Interviewer: The target is an aminoglycoside 6-adenylyltransferase from Alphaproteobacteria, possibly just one domain of it, and the binder is a 78-residue miniprotein.

Target sequence: MEQAPRVSLRRATRADFDTIRRWLSRPDIQDWWGPVSATEAEVNMALSSEHGICRMIEVDGVPVGYAHAVDATLWGDSLPDDLEPGTWDLDLFVADEAHRGKGVGQVALAALREEVFATTLAVAVCVFPSVKNERAVRAYEKAGFRWQRVWDDPGVGLSWFMVSRRDDPR

Starting binder: GERDYDEAEFEGLSPEELEAKKKEIKAELKDEFIKYRKDNGSDLSDEQLEELYDALIDYLWDAGVYNITLEMLIKMVP

In silico complex, binder last:
Amino acid sequence: MEQAPRVSLRRATRADFDTIRRWLSRPDIQDWWGPVSATEAEVNMALSSEHGICRMIEVDGVPVGYAHAVDATLWGDSLPDDLEPGTWDLDLFVADEAHRGKGVGQVALAALREEVFATTLAVAVCVFPSVKNERAVRAYEKAGFRWQRVWDDPGVGLSWFMVSRRDDPR
Amino acid sequence: GERDYDEAEFEGLSPEELEAKKKEIKAELKDEFIKYRKDNGSDLSDEQLEELYDALIDYLWDAGVYNITLEMLIKMVP
């Protein structure tokens, strides 16, 4: 019987920032999330926001990645013009290569989505994987996100706009 | 792209002629792009590949690039 990794989300705080920044500086994470100069600022904003939900992704108690959710309207004009008010922007990465491809990201994303819907008035959540990252698009589809269109993200470039609504079947 | 790369083809075109040329190139490359992605292991559906294709073309058009080739598209989404 295969032993599944125990995935948990714990609150991320400013004490975690150096670890997160080291991850963001890696070339493979920048391919996933975008240039570290932009993504570092986004993490700082999320950690400082009263409305941000920021989490370290842990496997068996060991930090292996990062995830956050923010009300997307807080990002201002850096969003698709057809994004519904009340949509929260989710993002995550699994930094430890040993844990990629084992469902860690999927479990973390599902847990974060459930927390957003349980603790906020969000009507939907969204994600914006780069068009260069088909693996992420597939992973989000398996997690119940549905693609809407491609759009030009100011910080990352061409990305899939994908949405999971509160009222979608589970 | 098998499109002949000759920038002179675009010189002196009226707005209407330019739009017609752009649409011709877009129509000629679509099936090649989709076939290339599928042949190289893309997990995207046909509908996703069409959306991606349209977005890549629009991006290049907005940047002033009209004589688009398959090689350009491949470099944008390796």

What does the site look like?

Designer: A target helix presents Glu134, Arg138 and Glu141 beside strands carrying Trp147, Val150, Leu158 and Trp160. The binder lays its third helix on the strands, while its second helix and the following loop meet Glu134. All structures and binding outcomes here are computed, and none has been measured.

Interviewer: What does the first trial, Ile57Val, do to the binder?

Designer: Predicted binding is essentially unchanged. Neither side chain at this third-helix position keeps contact with the target, so the starting design remains the parent, the best so far.

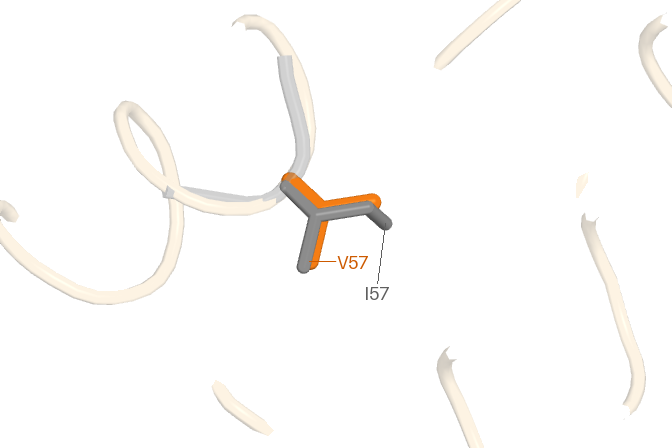
Ile57Val, with no target residue near enough to draw; close-ups show old side chains in gray, new ones in orange and target residues in blue. The close-ups each come from a single predicted structure, whose polar contacts are dashed; the text counts only contacts that most of the models share.

Interviewer: And Arg37His, in the second helix?

Designer: It is predicted to bind far worse. Arg37 forms a salt bridge with the target's Glu134, whereas the variant has no reliable placement. Histidine is shorter and mostly neutral, so it probably cannot sustain that pairing.

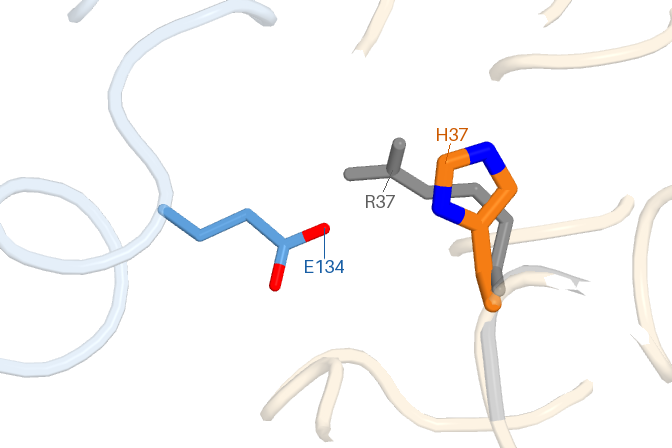
Arg37His, overlaid on the parent's pose, with target Glu134.

Interviewer: How about Gln48Leu/Pro78Arg?

Designer: The modelled interaction gets much weaker. Leu48, in the third helix, still lies against the target's Trp147 and Trp160 but cannot make glutamine's hydrogen bond to Glu141. At the binder's tail, Arg78 only grazes target Lys132, where proline rested. The binder's Glu51 also loses its hold on Val150. Either change could be responsible.

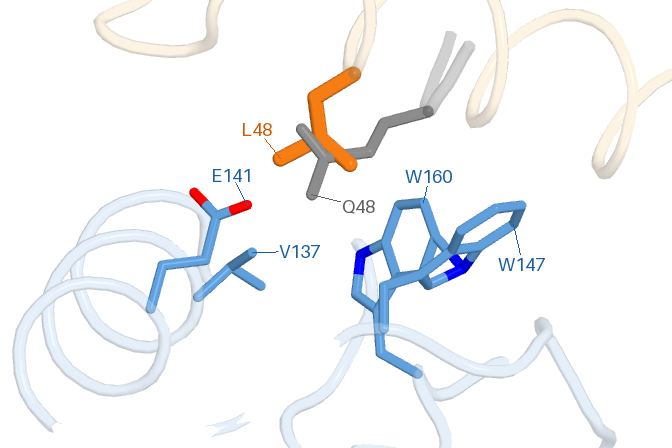
Gln48Leu with target Val137, Glu141, Trp147 and Trp160.

Interviewer: What happens with Arg37Lys/Tyr59Ser?

Designer: This pair is predicted to bind better and becomes the parent. Lysine keeps the positive charge and the salt bridge to Glu134. In the third helix, Tyr59 lay against the target's Asp152 and Leu158, while serine just brushes Leu158. The contacts don't explain the gain, and neither change can be credited alone.

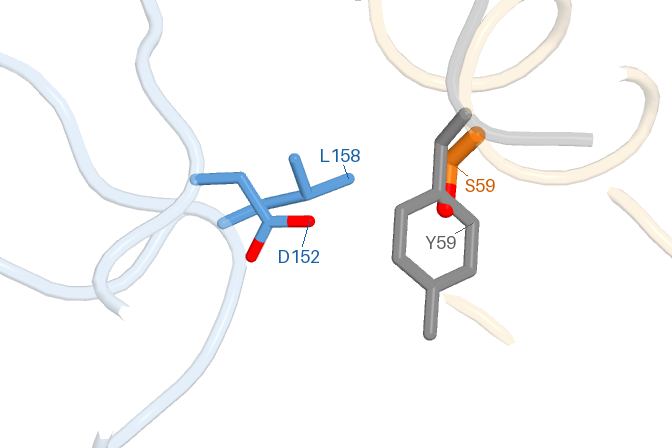
Tyr59Ser with target Asp152 and Leu158.

Interviewer: Where does Leu44Lys/Glu47Ile lead?

Designer: It underperforms badly in silico. In the parent, the loop residue Leu44 rests against the target's Glu134, and Glu47, in the third helix, against Trp147. The variant has no dependable pose, so lysine's possible attraction to Glu134 seems insufficient.

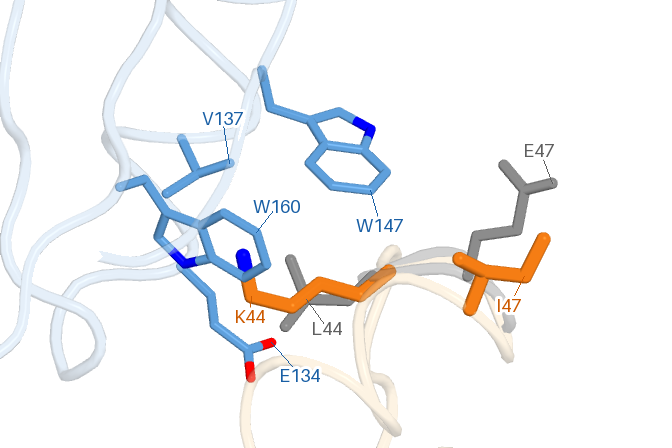
Leu44Lys/Glu47Ile, overlaid on the parent's pose, with target Glu134, Val137, Trp147 and Trp160.

Interviewer: And Leu44Ala/Glu47Thr at the same positions?

Designer: That is computed to be highly unfavorable, again with no trustworthy pose. Shorter side chains may fail to reach Glu134 and Trp147, though their effects can't be separated.

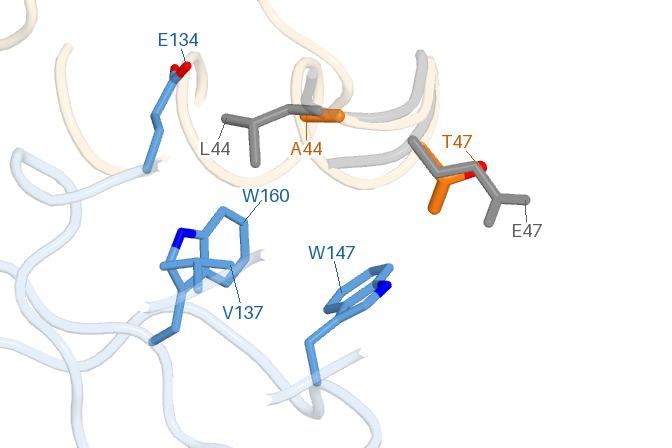
Leu44Ala/Glu47Thr with target Glu134, Val137, Trp147 and Trp160.

Interviewer: What about Ala63Lys, late in the third helix?

Designer: The modelled interaction gets stronger, and the change is kept. Neither residue steadily touches the target, so contacts offer no explanation. Adding positive charge to this acidic binder might help indirectly.

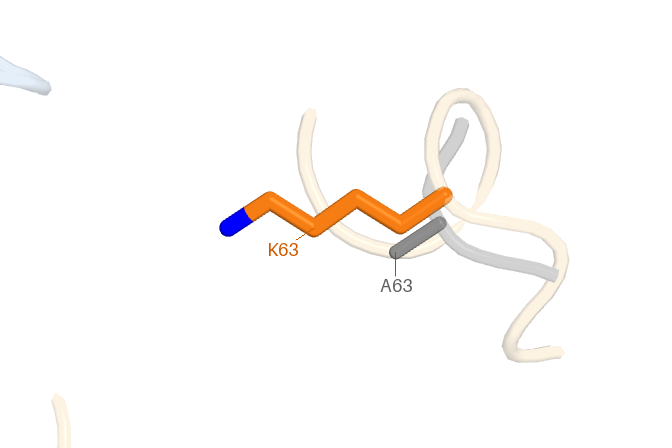
Ala63Lys, with no target residue near enough to draw.

Interviewer: How does Glu51Tyr/Leu56Tyr fare?

Designer: It is predicted to bind much worse. Both positions are in the third helix. Glu51 lies against the target's Trp147, Arg149, Val150 and Trp160 and hydrogen-bonds to Val150's backbone, while Leu56 meets Leu158. With the tyrosines, no convincing pose emerges. Losing that hydrogen bond or crowding the strands could explain it.

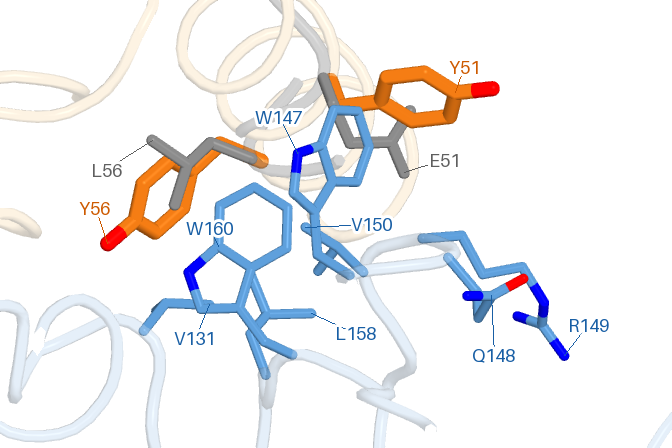
Glu51Tyr/Leu56Tyr with target residues including Trp147, Arg149, Val150, Leu158 and Trp160.

Interviewer: And Glu47Asp/Leu56Phe?

Designer: This underperforms the parent by a wide margin in silico, and its placement is uncertain. Aspartate keeps the charge but has less reach toward Trp147, and phenylalanine is bulkier than the leucine facing Leu158. Either might unseat the helix.

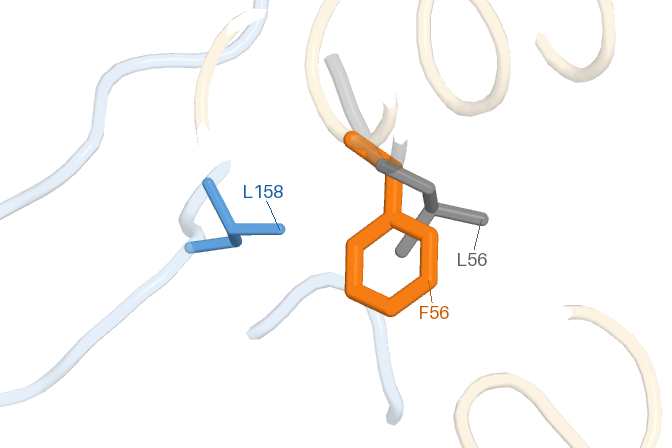
Leu56Phe, overlaid on the parent's pose, with target Leu158.

Interviewer: What comes of Leu52Phe/Leu56Trp?

Designer: The pair is computed to be strongly unfavorable. Like the leucines, Phe52 touches the target's Val131 and Trp160, and Trp56 touches Leu158. But other binder residues shift: Ser59 leaves Leu158 and hydrogen-bonds to Asp152, and Pro78 replaces Val77 against Val131. I infer that the larger rings disturb the fit.

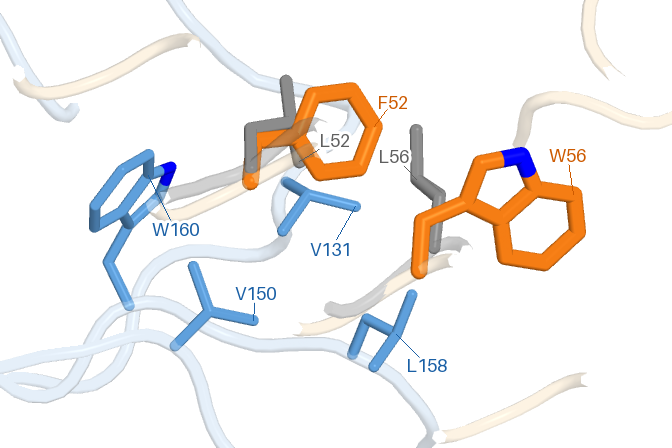
Leu52Phe/Leu56Trp with target Val131, Val150, Leu158 and Trp160.

Interviewer: What does Ser42Asp do in the loop?

Designer: Predicted binding gets far weaker. Ser42 hydrogen-bonds to the target's Glu134, whereas aspartate puts a negative charge beside it. The binder's Asp43 now also sits near that glutamate, and both the Lys37 salt bridge and the Leu44 contact disappear. Repulsion probably disrupts the whole cluster.

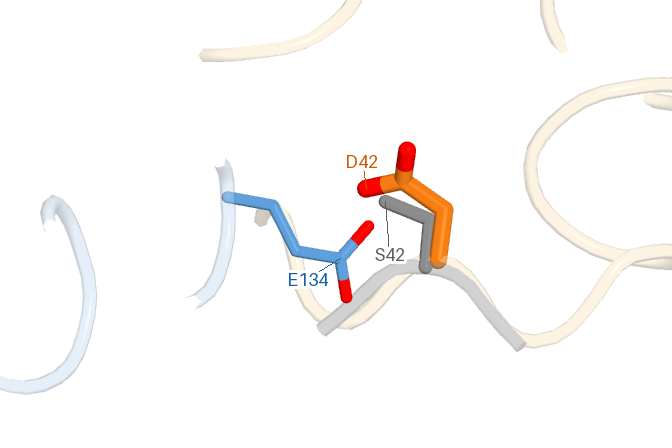
Ser42Asp with target Glu134.

Interviewer: And Glu47Trp?

Designer: It is predicted to bind far worse. Tryptophan still touches the target's Trp147, and the binder's Leu44 gains Val137 and Trp160. However, Gln48 loses Trp160, and Glu51 loses both Arg149 and its hydrogen bond to Val150's backbone. The big ring seems to displace the helix from more valuable contacts.

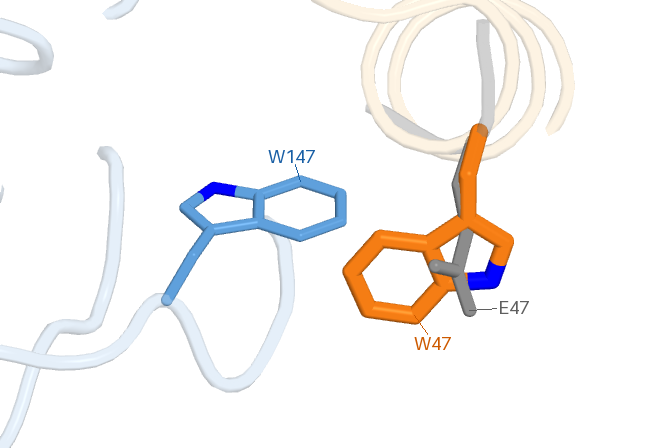
Glu47Trp with target Trp147.

Interviewer: How does Asp43Glu/Tyr53His/Ile57Val/Asp62Asn turn out?

Designer: It outperforms the parent in silico, and all four changes are carried forward. In the loop, Glu43 keeps the packing and salt bridge that Asp43 has with the target's Arg138, perhaps with easier reach. The other three, in the third helix, have no lasting target contact before or after. Ile57Val was neutral alone earlier, but the source of the gain remains unresolved.

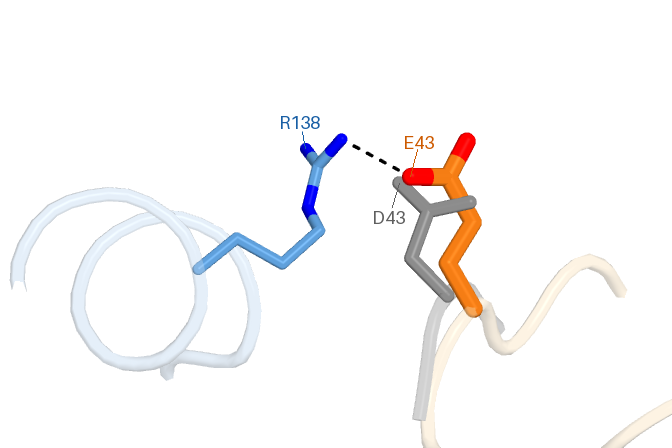
Asp43Glu with target Arg138.

Interviewer: What about Lys37Arg/Ala55Leu?

Designer: The modelled interaction weakens sharply, leaving no credible pose. Arginine already paired with Glu134 in the starting design, as lysine does, so I suspect Leu55. The third helix's Ala55 sits against the target's Val150, where leucine may not fit, though this trial doesn't isolate it.

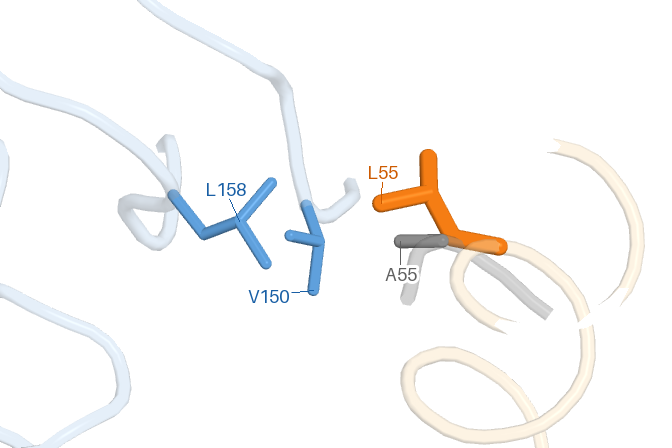
Ala55Leu with target Val150 and Leu158.

Interviewer: And Ser42Lys/Ala55Ser/Val65Ala/Tyr66Arg?

Designer: That set is computed to be unfavorable. Despite its complementary charge, Lys42 hardly reaches Glu134, and serine's hydrogen bond is gone. Ser55 keeps alanine's contact with Val150, while loop positions 65 and 66 make no persistent target contact either way. The lost bond is a plausible cause.

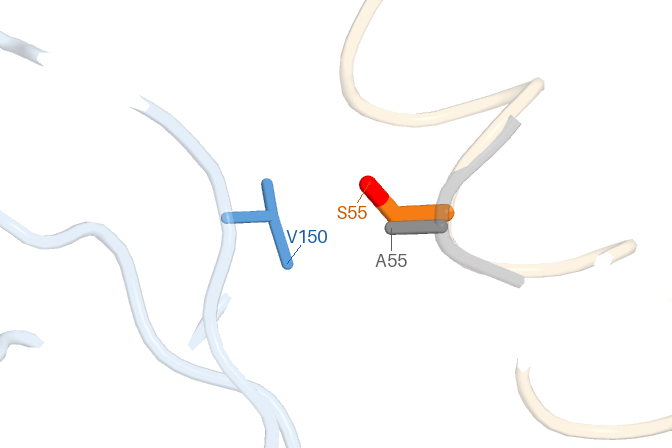
Ala55Ser with target Val150.

Interviewer: What is the result of Gly1Arg/Asp31Thr/Glu43Asp/Gln48Glu?

Designer: It underperforms in silico. Glu48 still meets both target tryptophans, but trades glutamine's hydrogen bond to Glu141 for a close like charge. Asp43 touches Arg138 without a salt bridge here, although it formed one in an earlier parent. Position 1 and the second helix's position 31 stay without steady contacts. Repulsion and the lost bridge may both contribute.

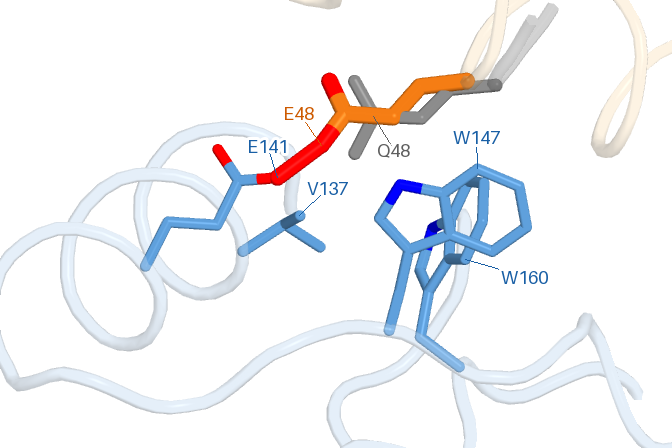
Gln48Glu with target Val137, Glu141, Trp147 and Trp160.

Interviewer: And Leu44Met/Leu52Ala?

Designer: It is predicted to bind much worse. Met44 keeps Glu134 and extends to the target's Val137 and Arg138. Ala52 retains Trp160 but loses Val131, and the binder's Glu47 comes off Trp147. Shrinking Leu52 may leave a hydrophobic gap, though methionine could share the blame.

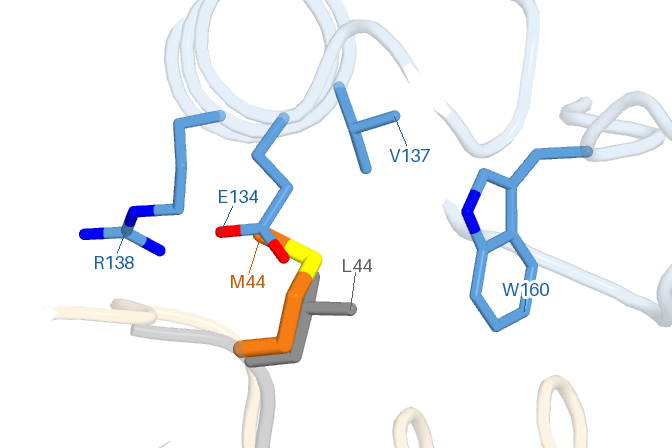
Leu44Met with target Glu134, Val137, Arg138 and Trp160.

Interviewer: Which design is best overall?

Designer: The one carrying Arg37Lys/Asp43Glu/Tyr53His/Ile57Val/Tyr59Ser/Asp62Asn/Ala63Lys. It is predicted to bind far better than the start, with a confidently modelled interface in which Ser59 hydrogen-bonds to the target's Asp152 and touches Leu158.

Final sequence: GERDYDEAEFEGLSPEELEAKKKEIKAELKDEFIKYKKDNGSELSDEQLEELHDALVDSLWNKGVYNITLEMLIKMVP

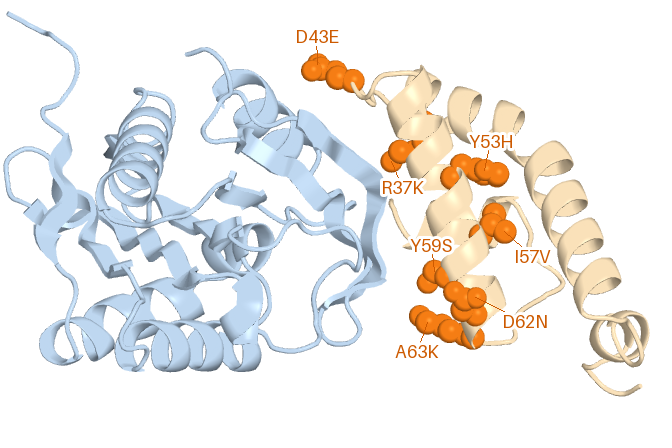
The final complex, with the target pale blue, the binder pale orange and side chains that differ from the start as orange spheres.

Interviewer: So what does this target want from a binder?

Designer: Along the target's helix, the predictions favor matched polar partners. Glu134 takes a long positive side chain at binder position 37, a serine hydrogen bond from 42 and leucine packing from 44. Arg138 pairs with an acid at 43, and Glu141 with neutral glutamine at 48.

Across the strands and neighboring loop, they favor Glu47 against Trp147, Glu51 bonded to Val150's backbone, Leu52 against Val131 and Trp160, a small residue at 55 and leucine at 56. Serine is enough at 59, and Lys63 helps without a steady contact.

They disfavor new acids beside Glu134 or Glu141, histidine at 37, and aromatic rings at 47, 51, 52 or 56. Much of that evidence comes from combined changes, so it is firmest against His37, Asp42 and Trp47, each tested alone.